# Nanobody variants against a SnoaL-like domain-containing protein

The starting design is a 121-residue nanobody modelled against a mostly helical patch of a SnoaL-like domain-containing protein.

Target: MVDDQVSRNLKGMDDLDFTGWNRADWDGVFAHHHTDDVLVDWKGQPPTRGVREHIDAMKAYVASVGGTPPQITSHPIAFGSGEWTCVIGEFEGGGRMVTVAKWHDGAIAEEYIWA

Starting design: QVQLVESGGGLVQPGGSLRLSCAASGFDFKYHFMNWVRQPPGKGLEWVSDISPSLNITTYVDSVEGRFTIIRDNDKKMVYLQMTSLKTEDTAVYYCAKDDFPSRRDRLDHEGQGTQVTVSS

Co-folded model of the target and the binder:
């Protein structure tokens, strides 16, 4: 049984990736779905603390891959429990990413990314 | 050009059912939230429902929850609103809307002409 909290947070993941990330809407939707002091641990990269540091790291990554965010085309697997969500994202052209997130009041407080 | 074409409205009695349709073109439909909004007579736009792009997570304004169902078909670029147990307060022009606003309901807009739903005994 998926509770209302998990459903709201999964809706947030769909919005974060399809609206925030895909459109490079860093100061709008992307920022909106993170707490101000969010911890982000992208495995293989230095972790960040703070939504501004996270955004700066994502902009730097996007620049390093040609200036356009790699597009997410679907979330084929998604689930959650309590304050947590786990989502698999598929990229245009192949490749997959796993995001595990802990939410606080409808925004991501901790985000763990394997890509 | 973004185009949203609503249809399926009409005159129904209280307790009746209608299914609204919205045909979308001019944008990459599968990447966007889709919404239904409505404008009751003499009032501003009211958000009714939305559906997320990939996970199909649906949300409804409290007054229609349990009575209305939003459905999307990404292959056909269609969004629907199945309405049941209609009440006179559901009388409005219904519009579908592409969500260029990130899931924030305070910025409502529409592109099409809408479809009139009138619930009257």
């Amino acid at each position: 049984m998926v509770d209302d909290q998990v459903s709201r947070n999964l809706k947030g993941m769909d919005d974060l990736d399809f609206t925030g990330w895909n459109r490079a809407d860093w100061d709008g939707v992307f920022a909106h779905h993170h707490t101000d002091d969010v911890l982000v641990d992208w495995k293989g990269q230095p972790p960040t603390r703070g939504v501004r540091e996270h955004i700066d790291a994502m902009k730097a990554y996007v620049a390093s891959v040609g200036g356009t965010p790699p597009q997410i085309t679907s979330h084929p697997i998604a689930f959650g429990s309590g304050e947590w969500t786990c989502v698999i994202g598929e990229f245009e052209g192949g490749g997959r990413m796993v995001t595990v997130a802990k939410w606080h009041d409808g925004a991501i407080a901790e985000e763990y990314i394997w890509a | 050009q973004v185009q949203l074409v609503e249809s399926g409205g009409g005159l129904v009695q209280p307790g009746g059912s209608l299914r609204l349709s919205c045909a979308a073109s001019g944008f990459d439909f599968k990447y966007h939230f889709m919404n239904w909004v409505r404008q009751p007579p003499g009032k501003g736009l009211e958000w009714v429902s939305d559906i997320s792009p990939s996970l199909n997570i649906t949300t409804y304004v409290d007054s229609v929850e349990g009575r209305f169902t939003i459905i999307r078909d990404n292959d056909k670029k269609m969004v629907y609103l199945q309405m049941t147990s209609l009440k006179t307060e559901d009388t409005a022009v219904y519009y579908c809307a592409k969500d260029d606003f990130p899931s924030r309901r305070d910025r409502l807009d529409h592109e099409g002409q809408g479809t009139q739903v009138t619930v009257s005994s």

Numbering runs sequentially along each chain, without an antibody scheme. Binder residues 52 to 55 gather around the target's Asp14, reaching its Leu10, Phe18, His75 and Ala78. The binder's Phe33, Asp50, Ile57 and Thr59 meet the target's Lys11, while binder Tyr31 and His32 touch target Phe18 and Arg23, respectively.

All structures and effects on binding here are computed predictions, not measurements.

1. The candidate is Phe33Ala + Ile57Val, and the predicted outcome is a large loss of affinity. In the starting design, binder Phe33 lies against target Lys11 and Asp15, and binder Ile57 against target Leu10 and Lys11. With both shortened, the nanobody cannot be placed reliably. Lost packing around the lysine is a likely cause, though the two effects cannot be separated.

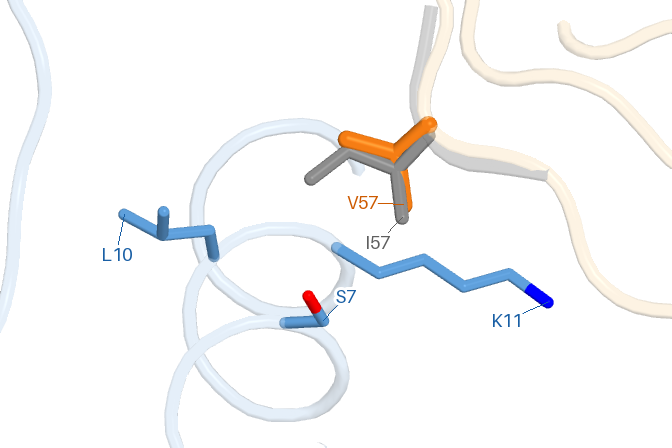
Ile57Val overlaid on the starting pose, with the old side chain gray, the new one orange and target Ser7, Leu10 and Lys11 blue. Only one of the repeated predictions is pictured each time, with dashes for its possible hydrogen bonds; the text goes by what most predictions agree on, which may be fewer bonds.

2. If the binder acquires Lys30Tyr, the complex is expected to be less stable. The lysine only grazes the target's Phe18, yet the tyrosine variant has no dependable binding position. So faint a contact does not explain the loss.

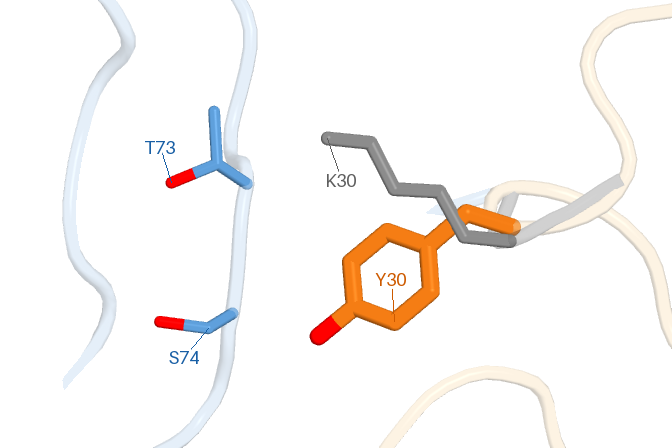
Lys30Tyr overlaid on the starting pose, near target Thr73 and Ser74.

3. After Ser52Gly, the binder is predicted to lose affinity relative to the running best. The serine rests against the target's Asp14 and hydrogen-bonds to it, whereas the glycine variant's placement is uncertain. Removing the hydroxyl probably deprives the carboxylate of a partner and may loosen the binder's loop.

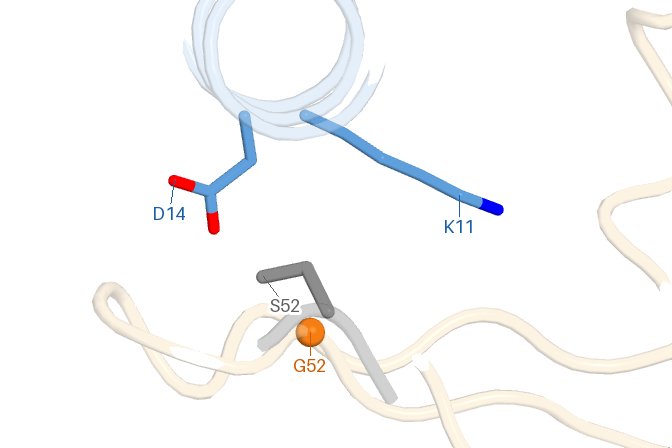
Ser52Gly beside target Lys11 and Asp14.

4. For the binder carrying His32Tyr + Pro102Gly, modelled association is favored over the running best. Binder position 32 trades a hydrogen bond to target Arg23 for packing against it, and binder Ser54 gains contact with target Ser74. Neither proline nor glycine at 102 touches the target consistently. An aromatic ring suits arginine's flat, charged group, and glycine may relax the loop, but either substitution could be responsible. Both are carried forward.

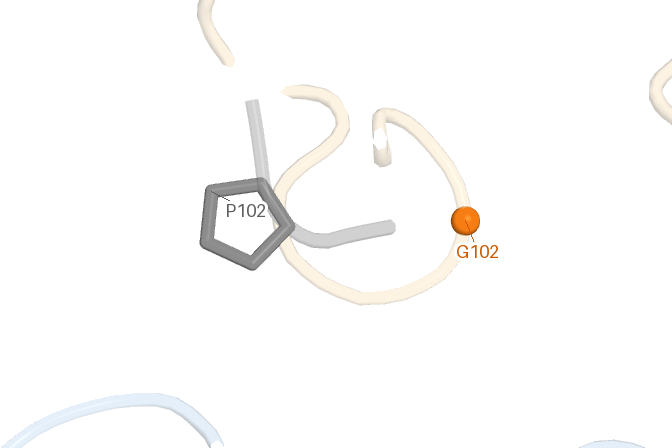
Pro102Gly, with the old binder overlaid on the new pose and no target residue near enough to draw.

5. With Phe33Val, the prediction is a large loss of affinity. The ring that covers target Lys11 and Asp15 is gone, and no trustworthy arrangement of the complex emerges. Valine is still hydrophobic but probably too short to span these neighboring helical turns.

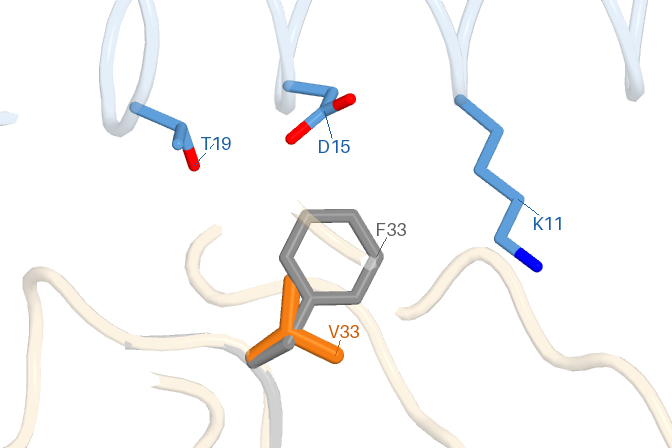
Phe33Val overlaid on the earlier pose, with target Lys11, Asp15 and Thr19.

6. Assuming the binder acquires Ser103Ile, the complex is computed to be more stable. Serine hydrogen-bonds to the target's Asp15, while isoleucine packs against that residue and the target's own His32. The broader contact surface appears to outweigh the lost polar bond. Ile103 joins the running best.

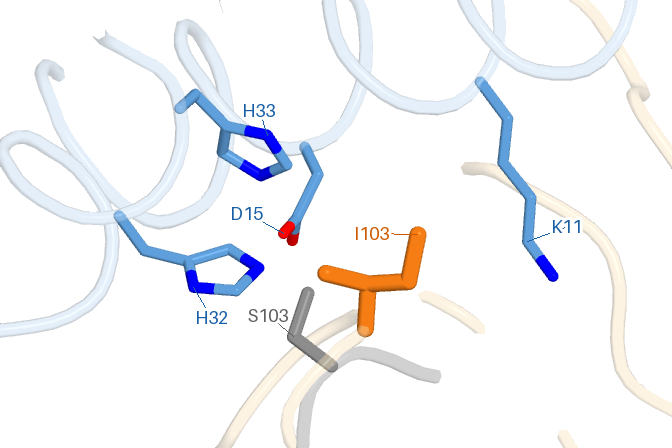
Ser103Ile among target Lys11, Asp15, His32 and His33.

7. After Phe33Thr, predicted affinity falls far below that of the running best. The phenylalanine's packing on target Lys11 and Asp15 gives way to a poorly defined complex. Threonine is small and branched like valine, and its hydroxyl seems no substitute for the ring, even beside charged residues.

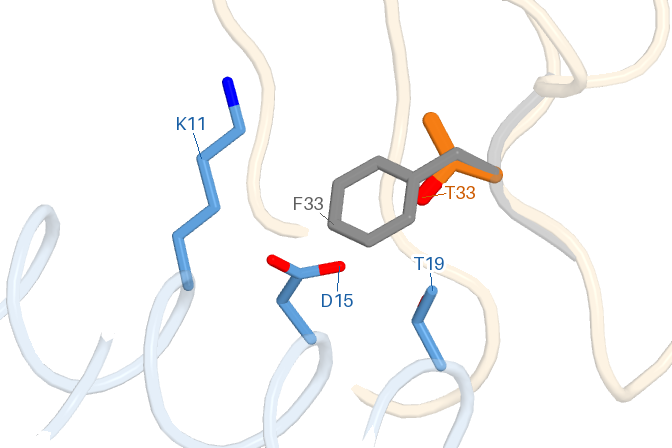
Phe33Thr overlaid on the earlier pose, facing target Lys11, Asp15 and Thr19.

8. For the binder carrying Phe101Gly, predicted association is strongly favored over the running best. The phenylalanine has no lasting contact with the target. Glycine brushes the target's Thr19, Arg23 and Val29, and binder Tyr31 gains a backbone hydrogen bond to that arginine. Shedding a bulky side chain plausibly lets the binder's loops settle closer. Gly101 is carried forward.

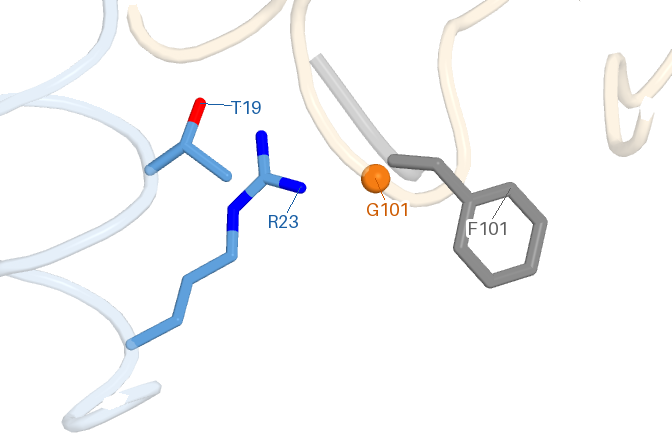
Phe101Gly near target Thr19 and Arg23.

9. The candidate is Phe33Ile + Leu55Asn, and the predicted outcome is a large loss of affinity. Binder Leu55 normally nestles among target Leu10, Asp14, His75 and Ala78, while binder Phe33 covers target Lys11 and Asp15. The variant has no convincing placement. A polar amide may suit the leucine's partly nonpolar site poorly, but losing the ring could also account for the result.

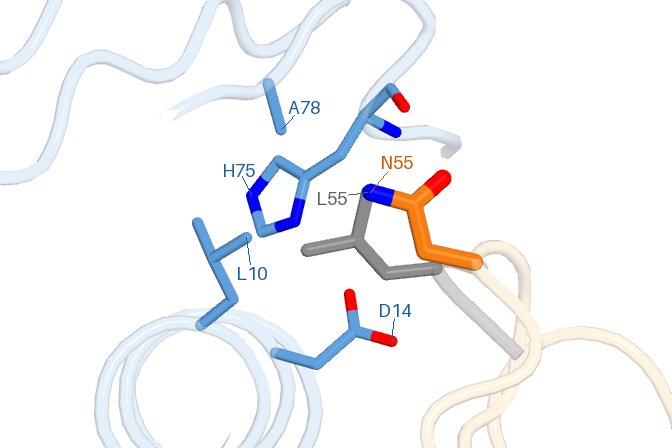
Leu55Asn overlaid on the earlier pose, among target Leu10, Asp14, His75 and Ala78.

10. If the binder acquires Ile57Gln, the complex is expected to be far less stable. Isoleucine lies against target Leu10 and Lys11, and with glutamine the binding position becomes uncertain. The leucine and the lysine's hydrocarbon stem probably call for a nonpolar partner.

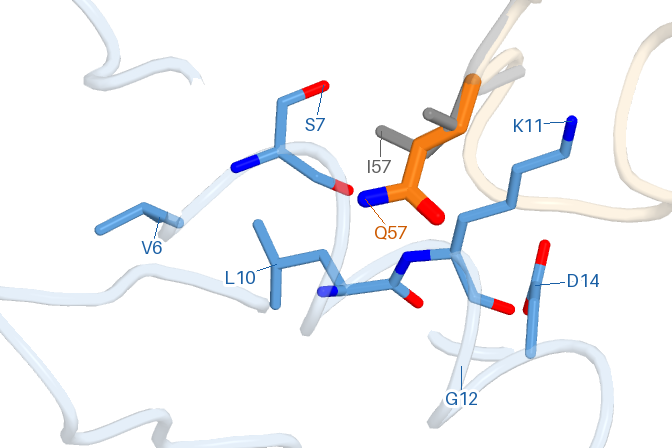
Ile57Gln overlaid on the earlier pose, with target residues including Ser7, Leu10, Lys11 and Asp14.

11. After Leu55Met + Ile57Leu, the binder shows a large computed loss of affinity relative to the running best. The original side chains both touch target Leu10, and their replacements yield no reliable model of the complex. Both remain hydrophobic, which suggests that shape matters at one or both positions.

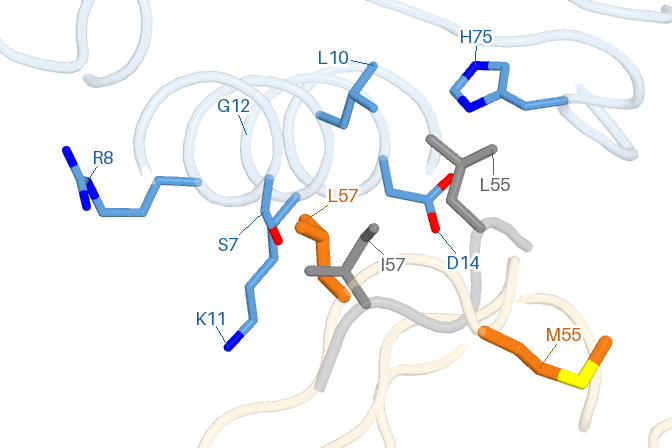
Leu55Met + Ile57Leu overlaid on the earlier pose, with target residues including Leu10, Lys11, Asp14 and His75.

12. For the binder carrying Pro53Gly, modelled association is strongly disfavored relative to the running best. Proline presses against target Asp14 and Phe18, whereas the glycine variant finds no clear position. The substitution likely costs both packing surface and the rigidity that holds this loop around the aspartate.

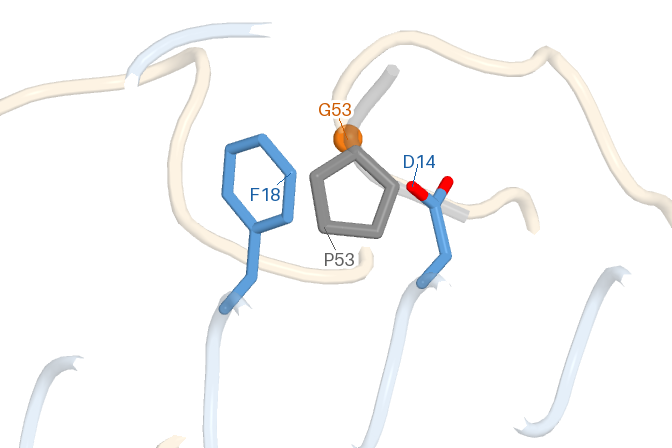
Pro53Gly overlaid on the earlier pose, beside target Asp14 and Phe18.

13. With Tyr32Leu, the prediction is a large loss of affinity. Leucine hardly reaches target Arg23, against which tyrosine packs. That arginine loses the backbone hydrogen bond with binder Tyr31 and a salt bridge with binder Asp99, and binder Ser54 leaves target Ser74. New contacts do not compensate: binder Asp100 makes a backbone hydrogen bond to the arginine, and binder Ile57 and Ile103 touch target Ser7 and His32, respectively. The ring may hold the arginine in place for its other partners.

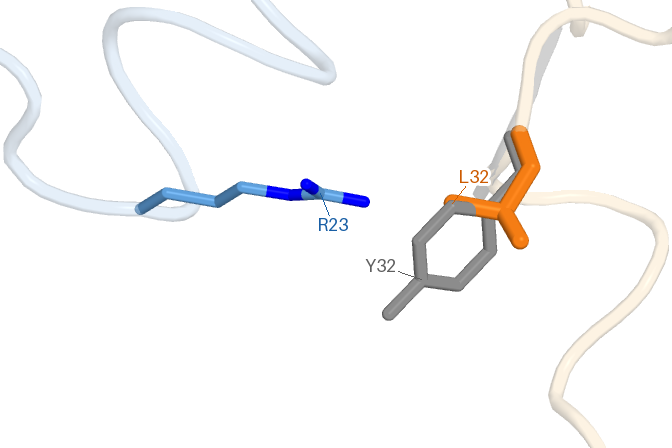
Tyr32Leu next to target Arg23.

14. Assuming the binder acquires Gly102Asn, the complex is predicted to be much less stable. Glycine skims target Asp15, Thr19 and Arg23, but asparagine makes no consistent contact. Binder Tyr31 and Asp99 lose their bonds to the arginine, and binder Ile103 loses the packing it has on target Lys11 in the running best. A side chain here probably disturbs the loop's close fit.

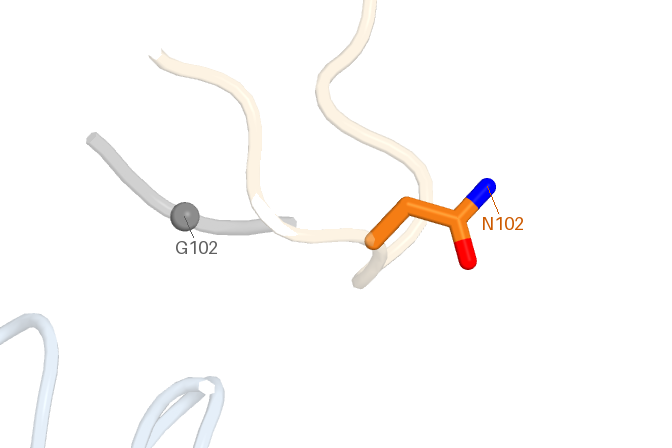
Gly102Asn, with the old binder overlaid on the new pose and no target residue within drawing range.

15. After Leu55Arg, expected affinity is far below that of the running best. Leucine fits among target Leu10, Asp14, His75 and Ala78 and makes a backbone hydrogen bond to the aspartate. The arginine variant cannot be positioned with confidence. Despite the nearby negative charge, the site seems too snug or too nonpolar for a long, charged side chain.

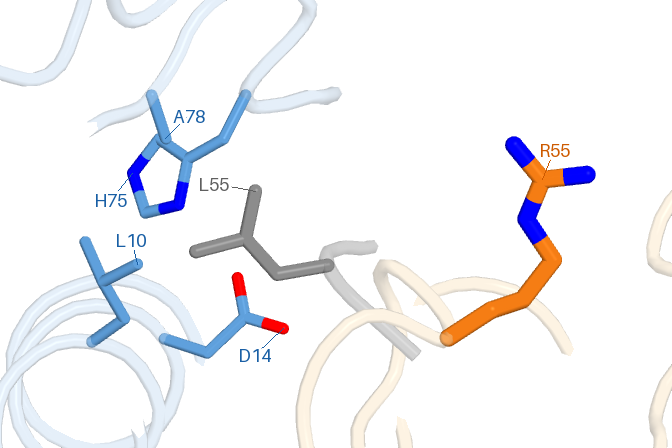
Leu55Arg overlaid on the earlier pose, among target Leu10, Asp14, His75 and Ala78.

16. For the binder carrying Tyr31Val, computed association is strongly disfavored relative to the running best. Valine still touches target Phe18 but gives up the packing on target Asn22 and the backbone hydrogen bond to target Arg23. Binder Asp99 also loses its salt bridge, and the same new contacts appear as with Tyr32Leu. The tyrosine's reach probably helps keep this side of the interface aligned.

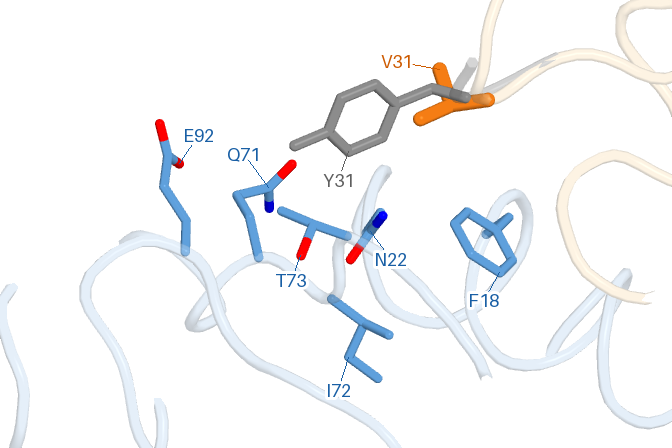
Tyr31Val with target residues including Phe18, Asn22, Gln71 and Thr73.

The best design overall is candidate 8, which carries His32Tyr + Phe101Gly + Pro102Gly + Ser103Ile. It is predicted to bind far better than the starting design, with a confidently modelled interface.

Final design: QVQLVESGGGLVQPGGSLRLSCAASGFDFKYYFMNWVRQPPGKGLEWVSDISPSLNITTYVDSVEGRFTIIRDNDKKMVYLQMTSLKTEDTAVYYCAKDDGGIRRDRLDHEGQGTQVTVSS

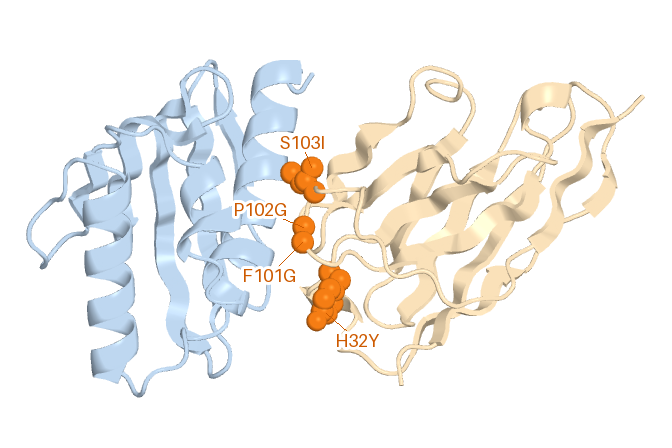
The whole final complex, with the target pale blue, the binder pale orange and side chains that differ from the start as orange spheres.

For this target, the predictions favor a binder that fits closely around the target's Lys11, Asp14, Phe18 and Arg23. At the lysine, they favor the binder's aromatic Phe33 and nonpolar Ile57, alongside polar contacts from Asp50 and Thr59, which no candidate varies. Around the aspartate, they favor a small hydroxyl side chain at binder position 52, rigid proline at 53 and leucine at 55. Toward the phenylalanine and arginine, they favor tyrosines at binder positions 31 and 32, with Asp99 supplying a salt bridge, glycines at 101 and 102 apparently letting the loop approach, and isoleucine at 103 adding packing nearby. They disfavor smaller nonaromatic residues at binder positions 31 to 33, tyrosine at 30, glycine at 52 or 53, polar or charged residues at 55 or 57, and bulk at 101 or 102. Even conservative hydrophobic substitutions at 55 and 57, made together, are predicted to be costly.